# Mutating a minibinder against a Bacteroidota leucine-rich repeat protein

The target is a leucine-rich repeat domain-containing protein from Bacteroidota.

Target sequence: MEKYKVDYSDFANFKGITIDFDYLEEGLDYAQKNNIKNVFVRSEKDEKRVVNFDFLEKRDFIQTFHWIVSLSKKSDVTGIYHLSKLKDFRWKVSNNFDFDLSFFPLLENINIGYDTKIYGWEMLHQLKRLLLSGVKTDNLTFLENTISLQYLRIIGASFTSIEGLENCVNLKTLFLQRCTALTKLKPTILHLYNLEQLNLEACRKVNIEELKGIDIKYISVI

Starting binder: KFTEEEVEEQLQIFKEEFPDYAKHFDEEDLEYLRRLVRASSSPEHFLQLGNIHLEDFAENKIGY

This is the structural model for those sequences.
Amino acid sequence: MEKYKVDYSDFANFKGITIDFDYLEEGLDYAQKNNIKNVFVRSEKDEKRVVNFDFLEKRDFIQTFHWIVSLSKKSDVTGIYHLSKLKDFRWKVSNNFDFDLSFFPLLENINIGYDTKIYGWEMLHQLKRLLLSGVKTDNLTFLENTISLQYLRIIGASFTSIEGLENCVNLKTLFLQRCTALTKLKPTILHLYNLEQLNLEACRKVNIEELKGIDIKYISVI
Amino acid sequence: KFTEEEVEEQLQIFKEEFPDYAKHFDEEDLEYLRRLVRASSSPEHFLQLGNIHLEDFAENKIGY
């Protein structure tokens, strides 16, 4: 694997710089020197790292921060708060860490695993795209103030209703995968008058007959 | 509703539209895409579903 690679091609999976964790500082120095604001950090090694994110102290140029390197619980993630211009956050680690999202008011895109230690959702007025995995809440009321949301994807959840989304009137795509306890869908959907696409995958308790007559351009049930 | 012949036609059109992805599709990917065609109401609808699959594929299969 290369130490780091810049790719902005039309077919790039990540448009920015992809950095091997073992060459993190070298890759970040290159990104900063070349004004590359989109940073993705990964590792080929399948091991948990102890990381102090204070390495971000002088890296506030970063607007996209994707991190998929597994972290030991001994890691200090508070240095992520140095990213005052953060717009796009992808966080896939093997442990749960506290995050106050209110420190990132410019966030437009989030892809993370849900945890009760993540809060401040109500302050994300610019949030347009959200992917959450492993949602263990009873409903979605924690999202009731994310009124700019246009795309919501949930992968794995225990809730019985999507109550909370009624004010997310800009929502155009709702994709629910493995929401296996979900039964109450229609009451909330009827508030989402801009919804263009509804995708249900492995939502075993949703009554398909309930979807008849709903004015949504694209409905997919798998 | 697509016939099985039309399902294969839509899959072929999709592969030709995204050749850099399609060269990496295995049988599991192809069968999932067939399920997406069968779940769609039109070629335009399938393209929307297929693009979501490309995002997953990029994340899980080719280095995103």

Every structure and outcome here is a computed prediction, and none comes from measurement.

## His24Tyr

The first candidate carries His24Tyr in binder helix 2, where histidine makes no lasting contact with the target. Predicted affinity is essentially unchanged, and the starting design remains the running best. Tyrosine finds no partner either, which probably explains why the swap matters so little.

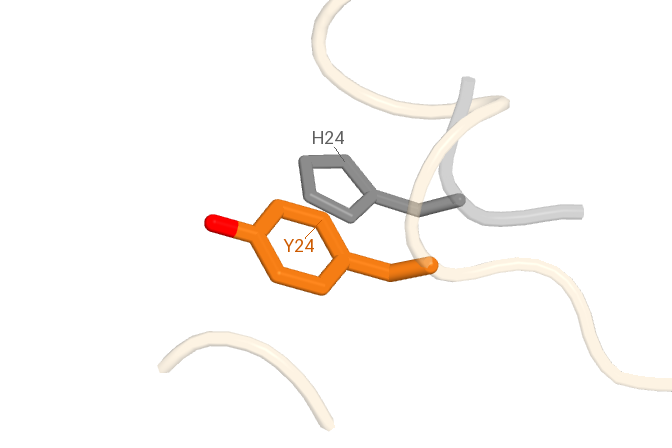
His24Tyr, with the old side chain gray and the new one orange; target residues would be blue, but none is close enough to draw. Throughout, dashed lines are the polar contacts of just the one model drawn; some don't hold up in repeat predictions, and the text doesn't count them.

## Tyr21Gln, Leu49Arg and Asp56Glu

Binder Tyr21 grazes target Phe11 and Asn13. In helix 4, Leu49 rests on target Ser220, and Asp56 forms a salt bridge with target Arg153. Replacing all three sharply decreases predicted affinity, and no reliable binding arrangement emerges. Putting a charged arginine at a packing position may be costly, but the mutations cannot be judged separately.

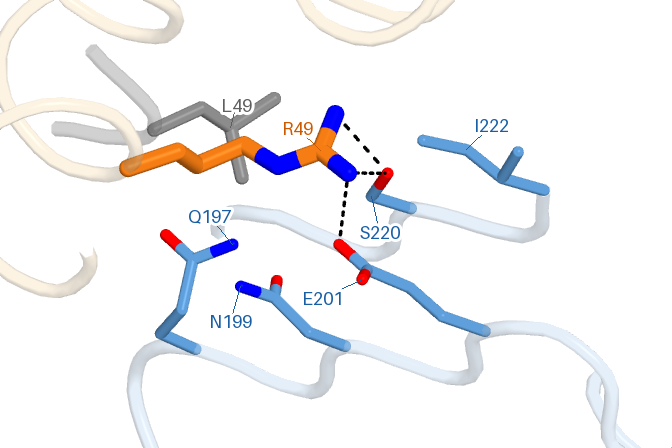
Leu49Arg with target Gln197, Asn199, Glu201, Ser220 and Ile222.

## Ala39Tyr and Leu49Phe

Two aromatic rings replace binder Ala39, which lies against target Ile222 from helix 3, and Leu49, which meets target Ser220. The pair is expected to hurt badly. The binder's placement becomes uncertain, perhaps because one or both rings need more room than this edge of the target offers.

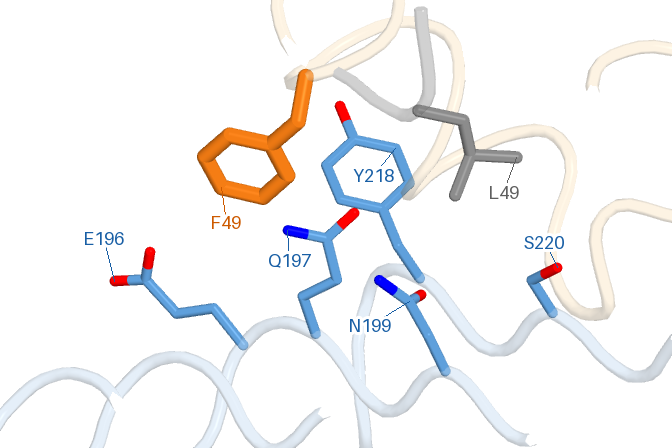
Leu49Phe, overlaid on the earlier design's pose, with target Glu196, Gln197, Asn199, Tyr218 and Ser220.

## Ala39Lys

Here only binder Ala39, the neighbor of target Ile222, changes. Predicted affinity decreases steeply, leaving no trustworthy model of the complex. This loss belongs to one mutation: a long, charged side chain probably fits poorly where a methyl group meets a hydrophobic surface.

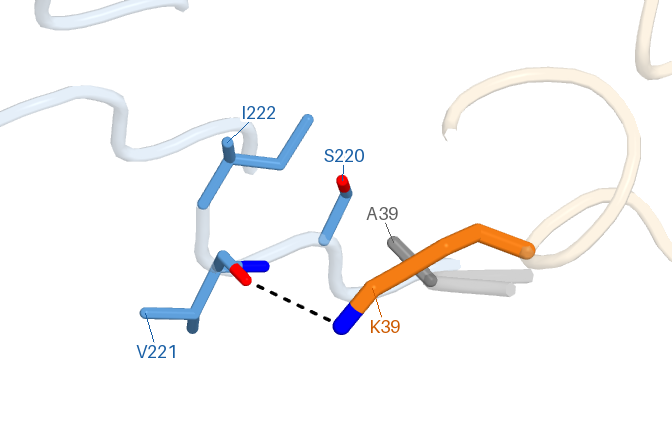
Ala39Lys with target Ser220, Val221 and Ile222.

## His45Leu and Tyr64His

Binder His45 sits against target Tyr218, while Tyr64, in the terminal loop, lies on target Asn13 and Phe14. Mutating both brings a large decrease in predicted affinity. With no dependable pose, the cause is unclear, although the candidate alters ring contacts at both ends of the site.

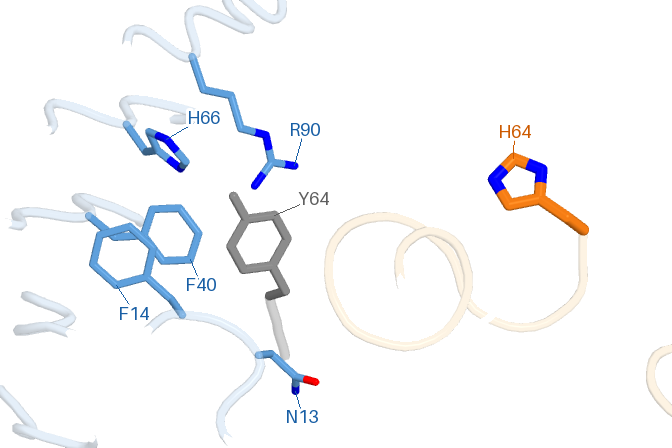
Tyr64His, overlaid on the earlier design's pose, with target Asn13, Phe14, Phe40, His66 and Arg90.

## Ile52Thr and Tyr64Leu

This candidate changes binder Ile52, which packs against target Phe175, and Tyr64, which covers target Asn13 and Phe14. It is expected to hurt. Thr52 still meets Phe175, joined by binder His53, while Leu64 keeps Asn13 and trades Phe14 for target Phe40. Binder Glu59 stops packing against target Arg90. Both new side chains offer less nonpolar surface, a plausible cost.

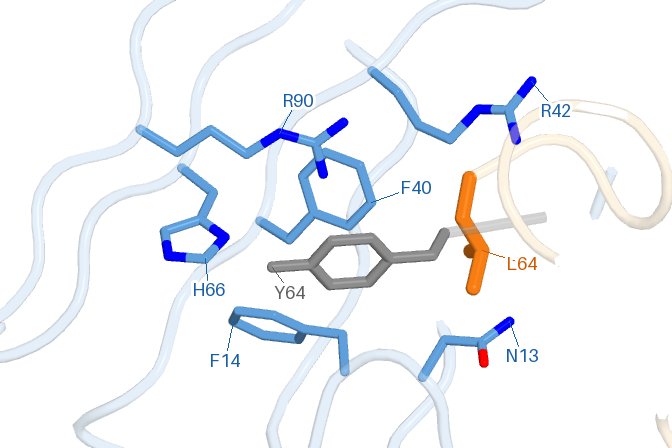
Tyr64Leu with target Asn13, Phe14, Phe40, Arg42, His66 and Arg90.

## Glu44Leu and Glu55Lys

In binder helix 4, Glu44 hydrogen-bonds to target Tyr218, and Glu55 brushes target Arg129 and Tyr151. When both are replaced, predicted affinity decreases greatly and the binder has no convincing placement. Leucine's side chain cannot make the hydrogen bond, and lysine may be repelled by Arg129; either could contribute.

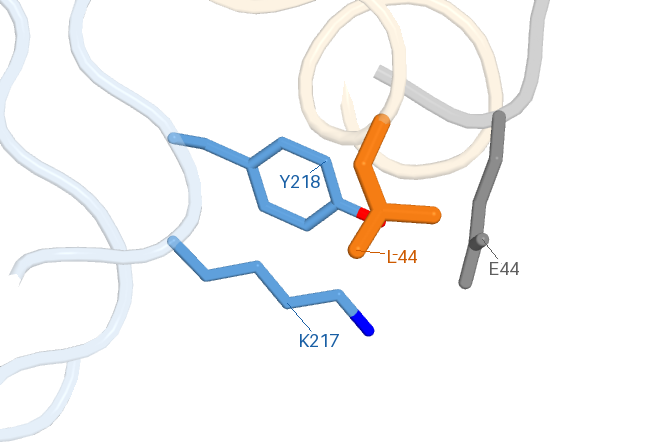
Glu44Leu, overlaid on the earlier design's pose, with target Lys217 and Tyr218.

## Ala58Leu and Tyr64Met

Binder Ala58 and Tyr64 both touch target Asn13, and the tyrosine also reaches target Phe14. The double mutation decreases predicted affinity. Both replacements retain Asn13, but Met64 misses Phe14, suggesting that a flexible chain substitutes poorly for the ring. The share due to Leu58 is unknown.

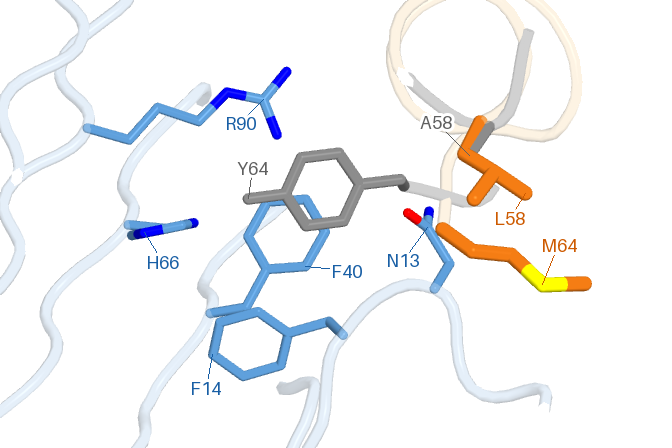
Tyr64Met and Ala58Leu with target Asn13, Phe14, Phe40, His66 and Arg90.

## Asp20Glu, Gln48Leu and Asn51Glu

Binder Asp20 leans on target Phe11, Gln48 leans on target Tyr218, and Asn51 has no regular partner. Predicted affinity increases, so all three mutations enter the running best. Glu20 and Leu48 keep the same partners, and Glu51 remains free. Binder Leu49 now reaches target Asn199, and His53 reaches target Phe175. Leucine may suit the Tyr218 ring better than polar glutamine does, though its effect is not isolated.

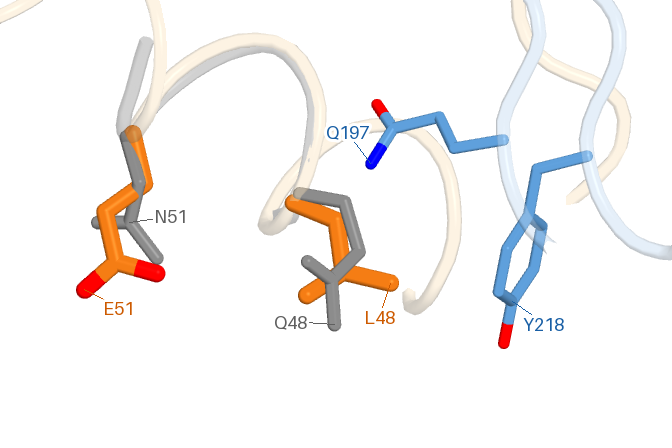
Gln48Leu and Asn51Glu with target Gln197 and Tyr218.

## Tyr32Lys and Tyr64Met

In the running best, Tyr32 of helix 3 hydrogen-bonds to target Glu201 and packs against it and Ile222. Binder Tyr64 lies on target Asn13, Phe40 and Arg90 and hydrogen-bonds to His66. Exchanging both tyrosines is expected to hurt. Lys32 forms a salt bridge with Glu201, which also gains a hydrogen bond from binder His53, but Met64 retains only Asn13. The new polar contacts apparently cannot repay the lost aromatic packing.

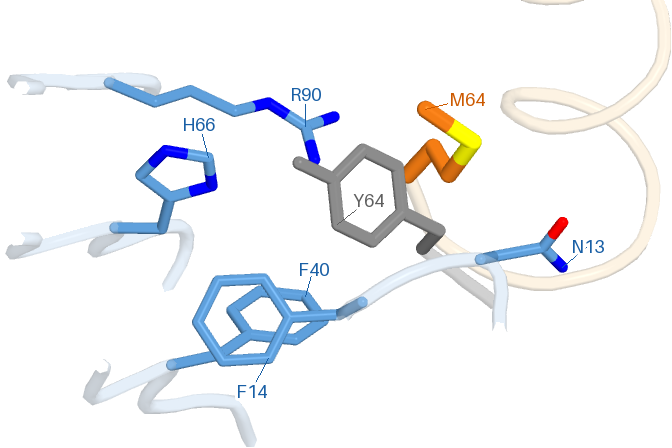
Tyr64Met with target Asn13, Phe14, Phe40, His66 and Arg90.

## Arg35Lys, Ile62Ala and Tyr64Thr

Binder Arg35 skims target Ile222, Ile62 rests on target Asn13, and Tyr64 contacts target Asn13, Phe40, His66 and Arg90. Shortening all three decreases predicted affinity. Lys35 behaves much like arginine, but Ala62 only grazes target Arg42 and Thr64 disengages. Binder Ala39 also replaces Tyr32 against Ile222. The reduced contact at the binder's C-terminal end is the likeliest explanation.

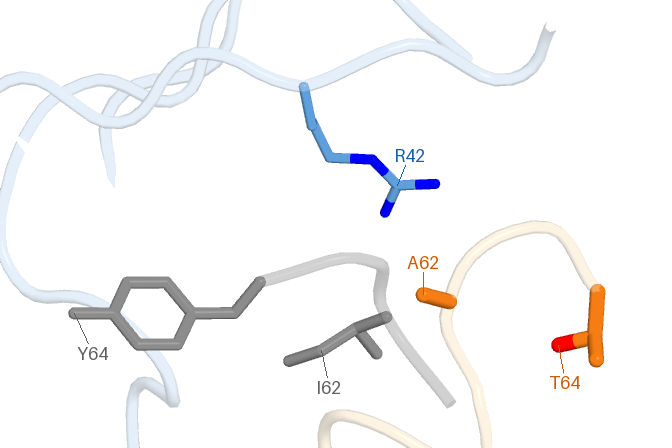
Tyr64Thr and Ile62Ala with target Arg42, the old binder overlaid on the new pose.

## Ile62Leu

Binder Ile62, which meets target Asn13 from late in helix 4, becomes its isomer leucine. Predicted affinity increases markedly, making this the running best. Leu62 packs against target Phe11, as does binder Tyr21, whose hydrogen bond moves from Asn13 to the backbone of target Ala12. Farther away, binder His45 gains target Ile219, while Leu49 and His53 release target Asn199 and Phe175. Leucine branches farther from the backbone and favors helices more than isoleucine does, which may let the binder settle better.

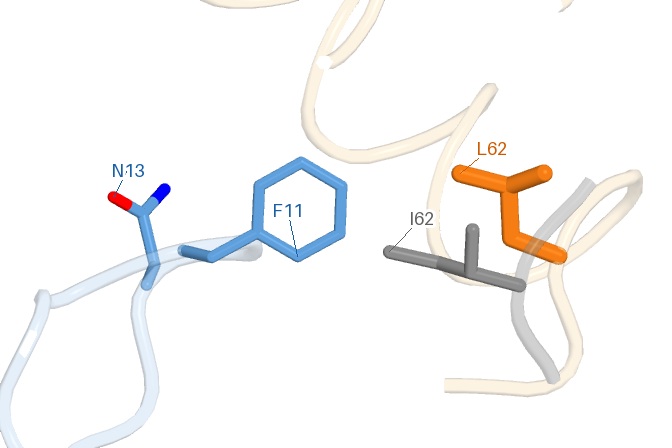
Ile62Leu with target Phe11 and Asn13.

## His53Phe and Phe57Val

Neither His53 nor Phe57, both in binder helix 4, steadily touches the target in the running best. Changing them is expected to help, and both mutations are carried forward. The new side chains also lack lasting target contacts. Binder Tyr21 and Ala58 shift from target Ala12 to Asn13, Glu55 loses a hydrogen bond to Asn13, and Leu49 regains target Asn199. These shifts do not clearly explain the gain, which may arise from packing within the binder.

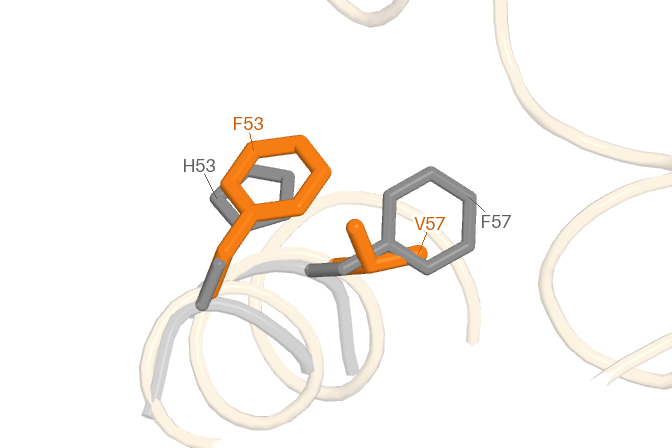
His53Phe and Phe57Val, with no target residue near enough to draw.

## Leu48Phe and Tyr64Leu

Binder Leu48 lies against target Tyr218. Tyr64 now covers target Asn13, Phe14 and Phe40, and makes a backbone hydrogen bond with Arg90. With both mutated, predicted affinity decreases. Phe48 merely brushes target Gln197, and Leu64 keeps Asn13 and the hydrogen bond but loses the phenylalanines. Binder Ala39 gains target Ser220, while Glu44 and His45 lose packing along target residues 218 to 220. Poorer fit at either end could be responsible.

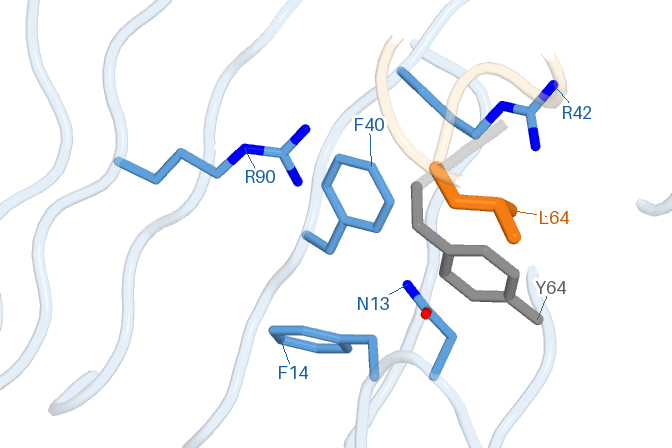
Tyr64Leu with target Asn13, Phe14, Phe40, Arg42 and Arg90.

## Leu30Ala

Leu30, in binder helix 3, has no persistent target contact. Trimming it to alanine is expected to make little difference, and the running best keeps leucine. Ala30 also stays clear of the target, so there seems to be no interaction to lose.

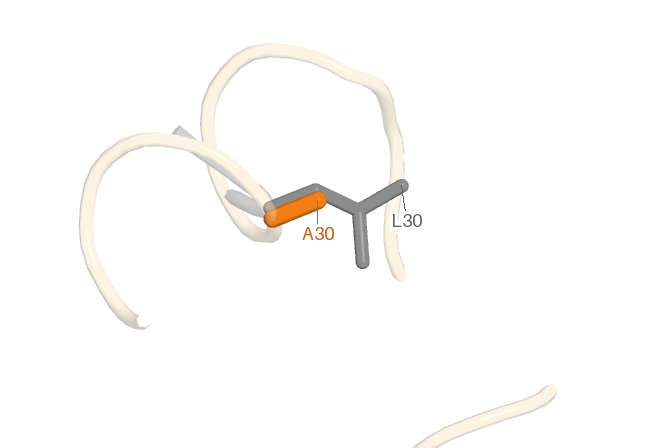
Leu30Ala, with no target residue close enough to show.

## Ala39Gly, Glu44Ala and Glu55Asn

Binder Ala39 lightly touches target residues 219 to 222, Glu44 packs against and hydrogen-bonds to target Tyr218, and Glu55 forms a salt bridge with target Arg129. Together, these mutations are expected to hurt. Gly39 stays in light contact, but Ala44 only grazes Tyr218 and Asn55 has no partner. Binder Leu36 gains target Ile222, while His45, Leu49 and Tyr64 each lose some packing. Removing the glutamates' polar contacts probably matters, and glycine may also loosen helix 3.

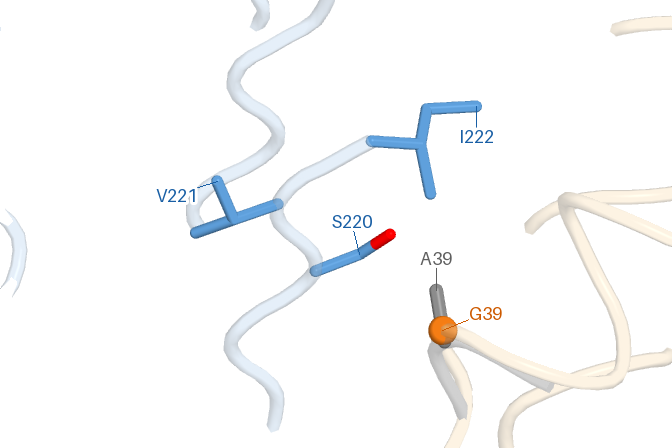
Ala39Gly with target Ser220, Val221 and Ile222.

## Tyr32Asn and Asp56Gln

Binder Tyr32 hydrogen-bonds to target Glu201 and packs against it and Ile222, while Asp56 pairs with target Arg153. Predicted affinity decreases sharply for this candidate. Asn32 makes no lasting contact, and neutral Gln56 packs against Arg153 with a hydrogen bond in place of the salt bridge. Binder Ala39 gains Ile222, but His45 and Leu49 lose target Ile219 and Asn199. Losing the ring and the charge together plausibly explains the size of the drop.

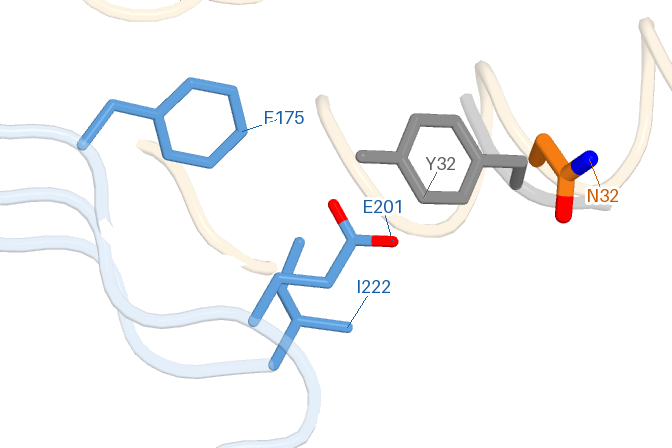
Tyr32Asn with target Phe175, Glu201 and Ile222.

## Glu44Ala and Leu48Phe

Binder Glu44 and Leu48 both pack against target Tyr218, with the glutamate adding a hydrogen bond. Replacing them decreases predicted affinity. Phe48 does meet Tyr218 this time, but Ala44 hardly reaches it, and binder His45 and Leu49 lose target Ile219 and Asn199. At the other end, binder Leu62 and Tyr64 gain target Phe11, and Tyr21 switches from target Asn13 to the Ala12 backbone. The larger ring apparently cannot compensate for the missing hydrogen bond and nearby packing.

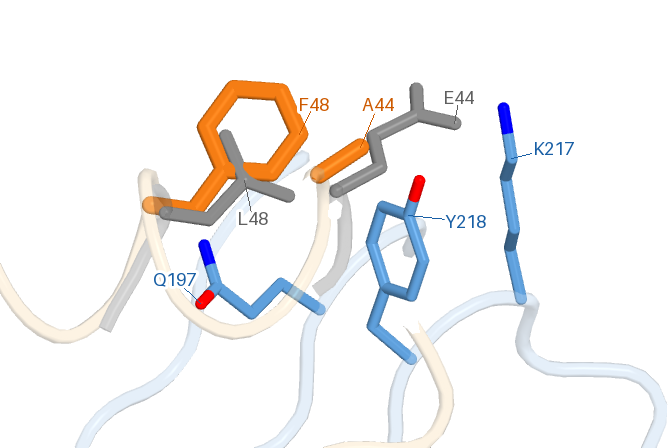
Leu48Phe and Glu44Ala with target Gln197, Lys217 and Tyr218.

## What the predictions favor

The best design overall combines Asp20Glu, Gln48Leu, Asn51Glu, His53Phe, Phe57Val and Ile62Leu. Its predicted affinity is far higher than that of the start, and its interface is modelled with confidence.

Final binder: KFTEEEVEEQLQIFKEEFPEYAKHFDEEDLEYLRRLVRASSSPEHFLLLGEIFLEDVAENKLGY

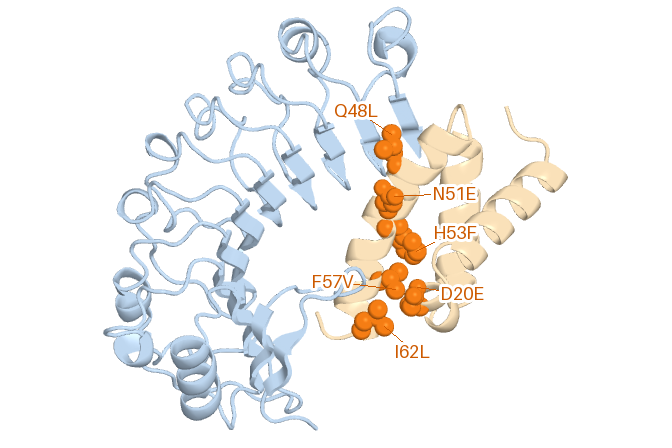
The final complex, with the target pale blue, the binder pale orange and side chains that differ from the start as orange spheres.

The predictions favor a binder whose helix 4 lies across the target's strands. Around target Tyr218, they favor a hydrogen-bonding Glu44, with His45 and Leu48 for packing. Medium-sized aliphatic side chains suit binder positions 49 and 52, where leucine meets target Asn199 and Ser220 and isoleucine meets target Phe175. Acidic Glu55, Asp56 and Glu59 pair with target Arg129, Arg153 and Arg90, respectively.

Binder tyrosines hold the edges: Tyr32 at target Glu201 and Ile222, Tyr21 at target Asn13, and Tyr64 across target Asn13, Phe14 and Phe40. Binder Ala58 also rests on Asn13. Nearby, leucine at binder position 62 gives the clearest single gain, although its contact with target Phe11 is not steady in the final design.

The firmest thing to avoid is lysine at binder position 39, where alanine is favored. The predictions also discourage replacing Tyr32 or Tyr64, removing the acids at 44, 55 and 56, and enlarging the leucines at 48 and 49. Those warnings are less certain, because each comes from candidates with several mutations.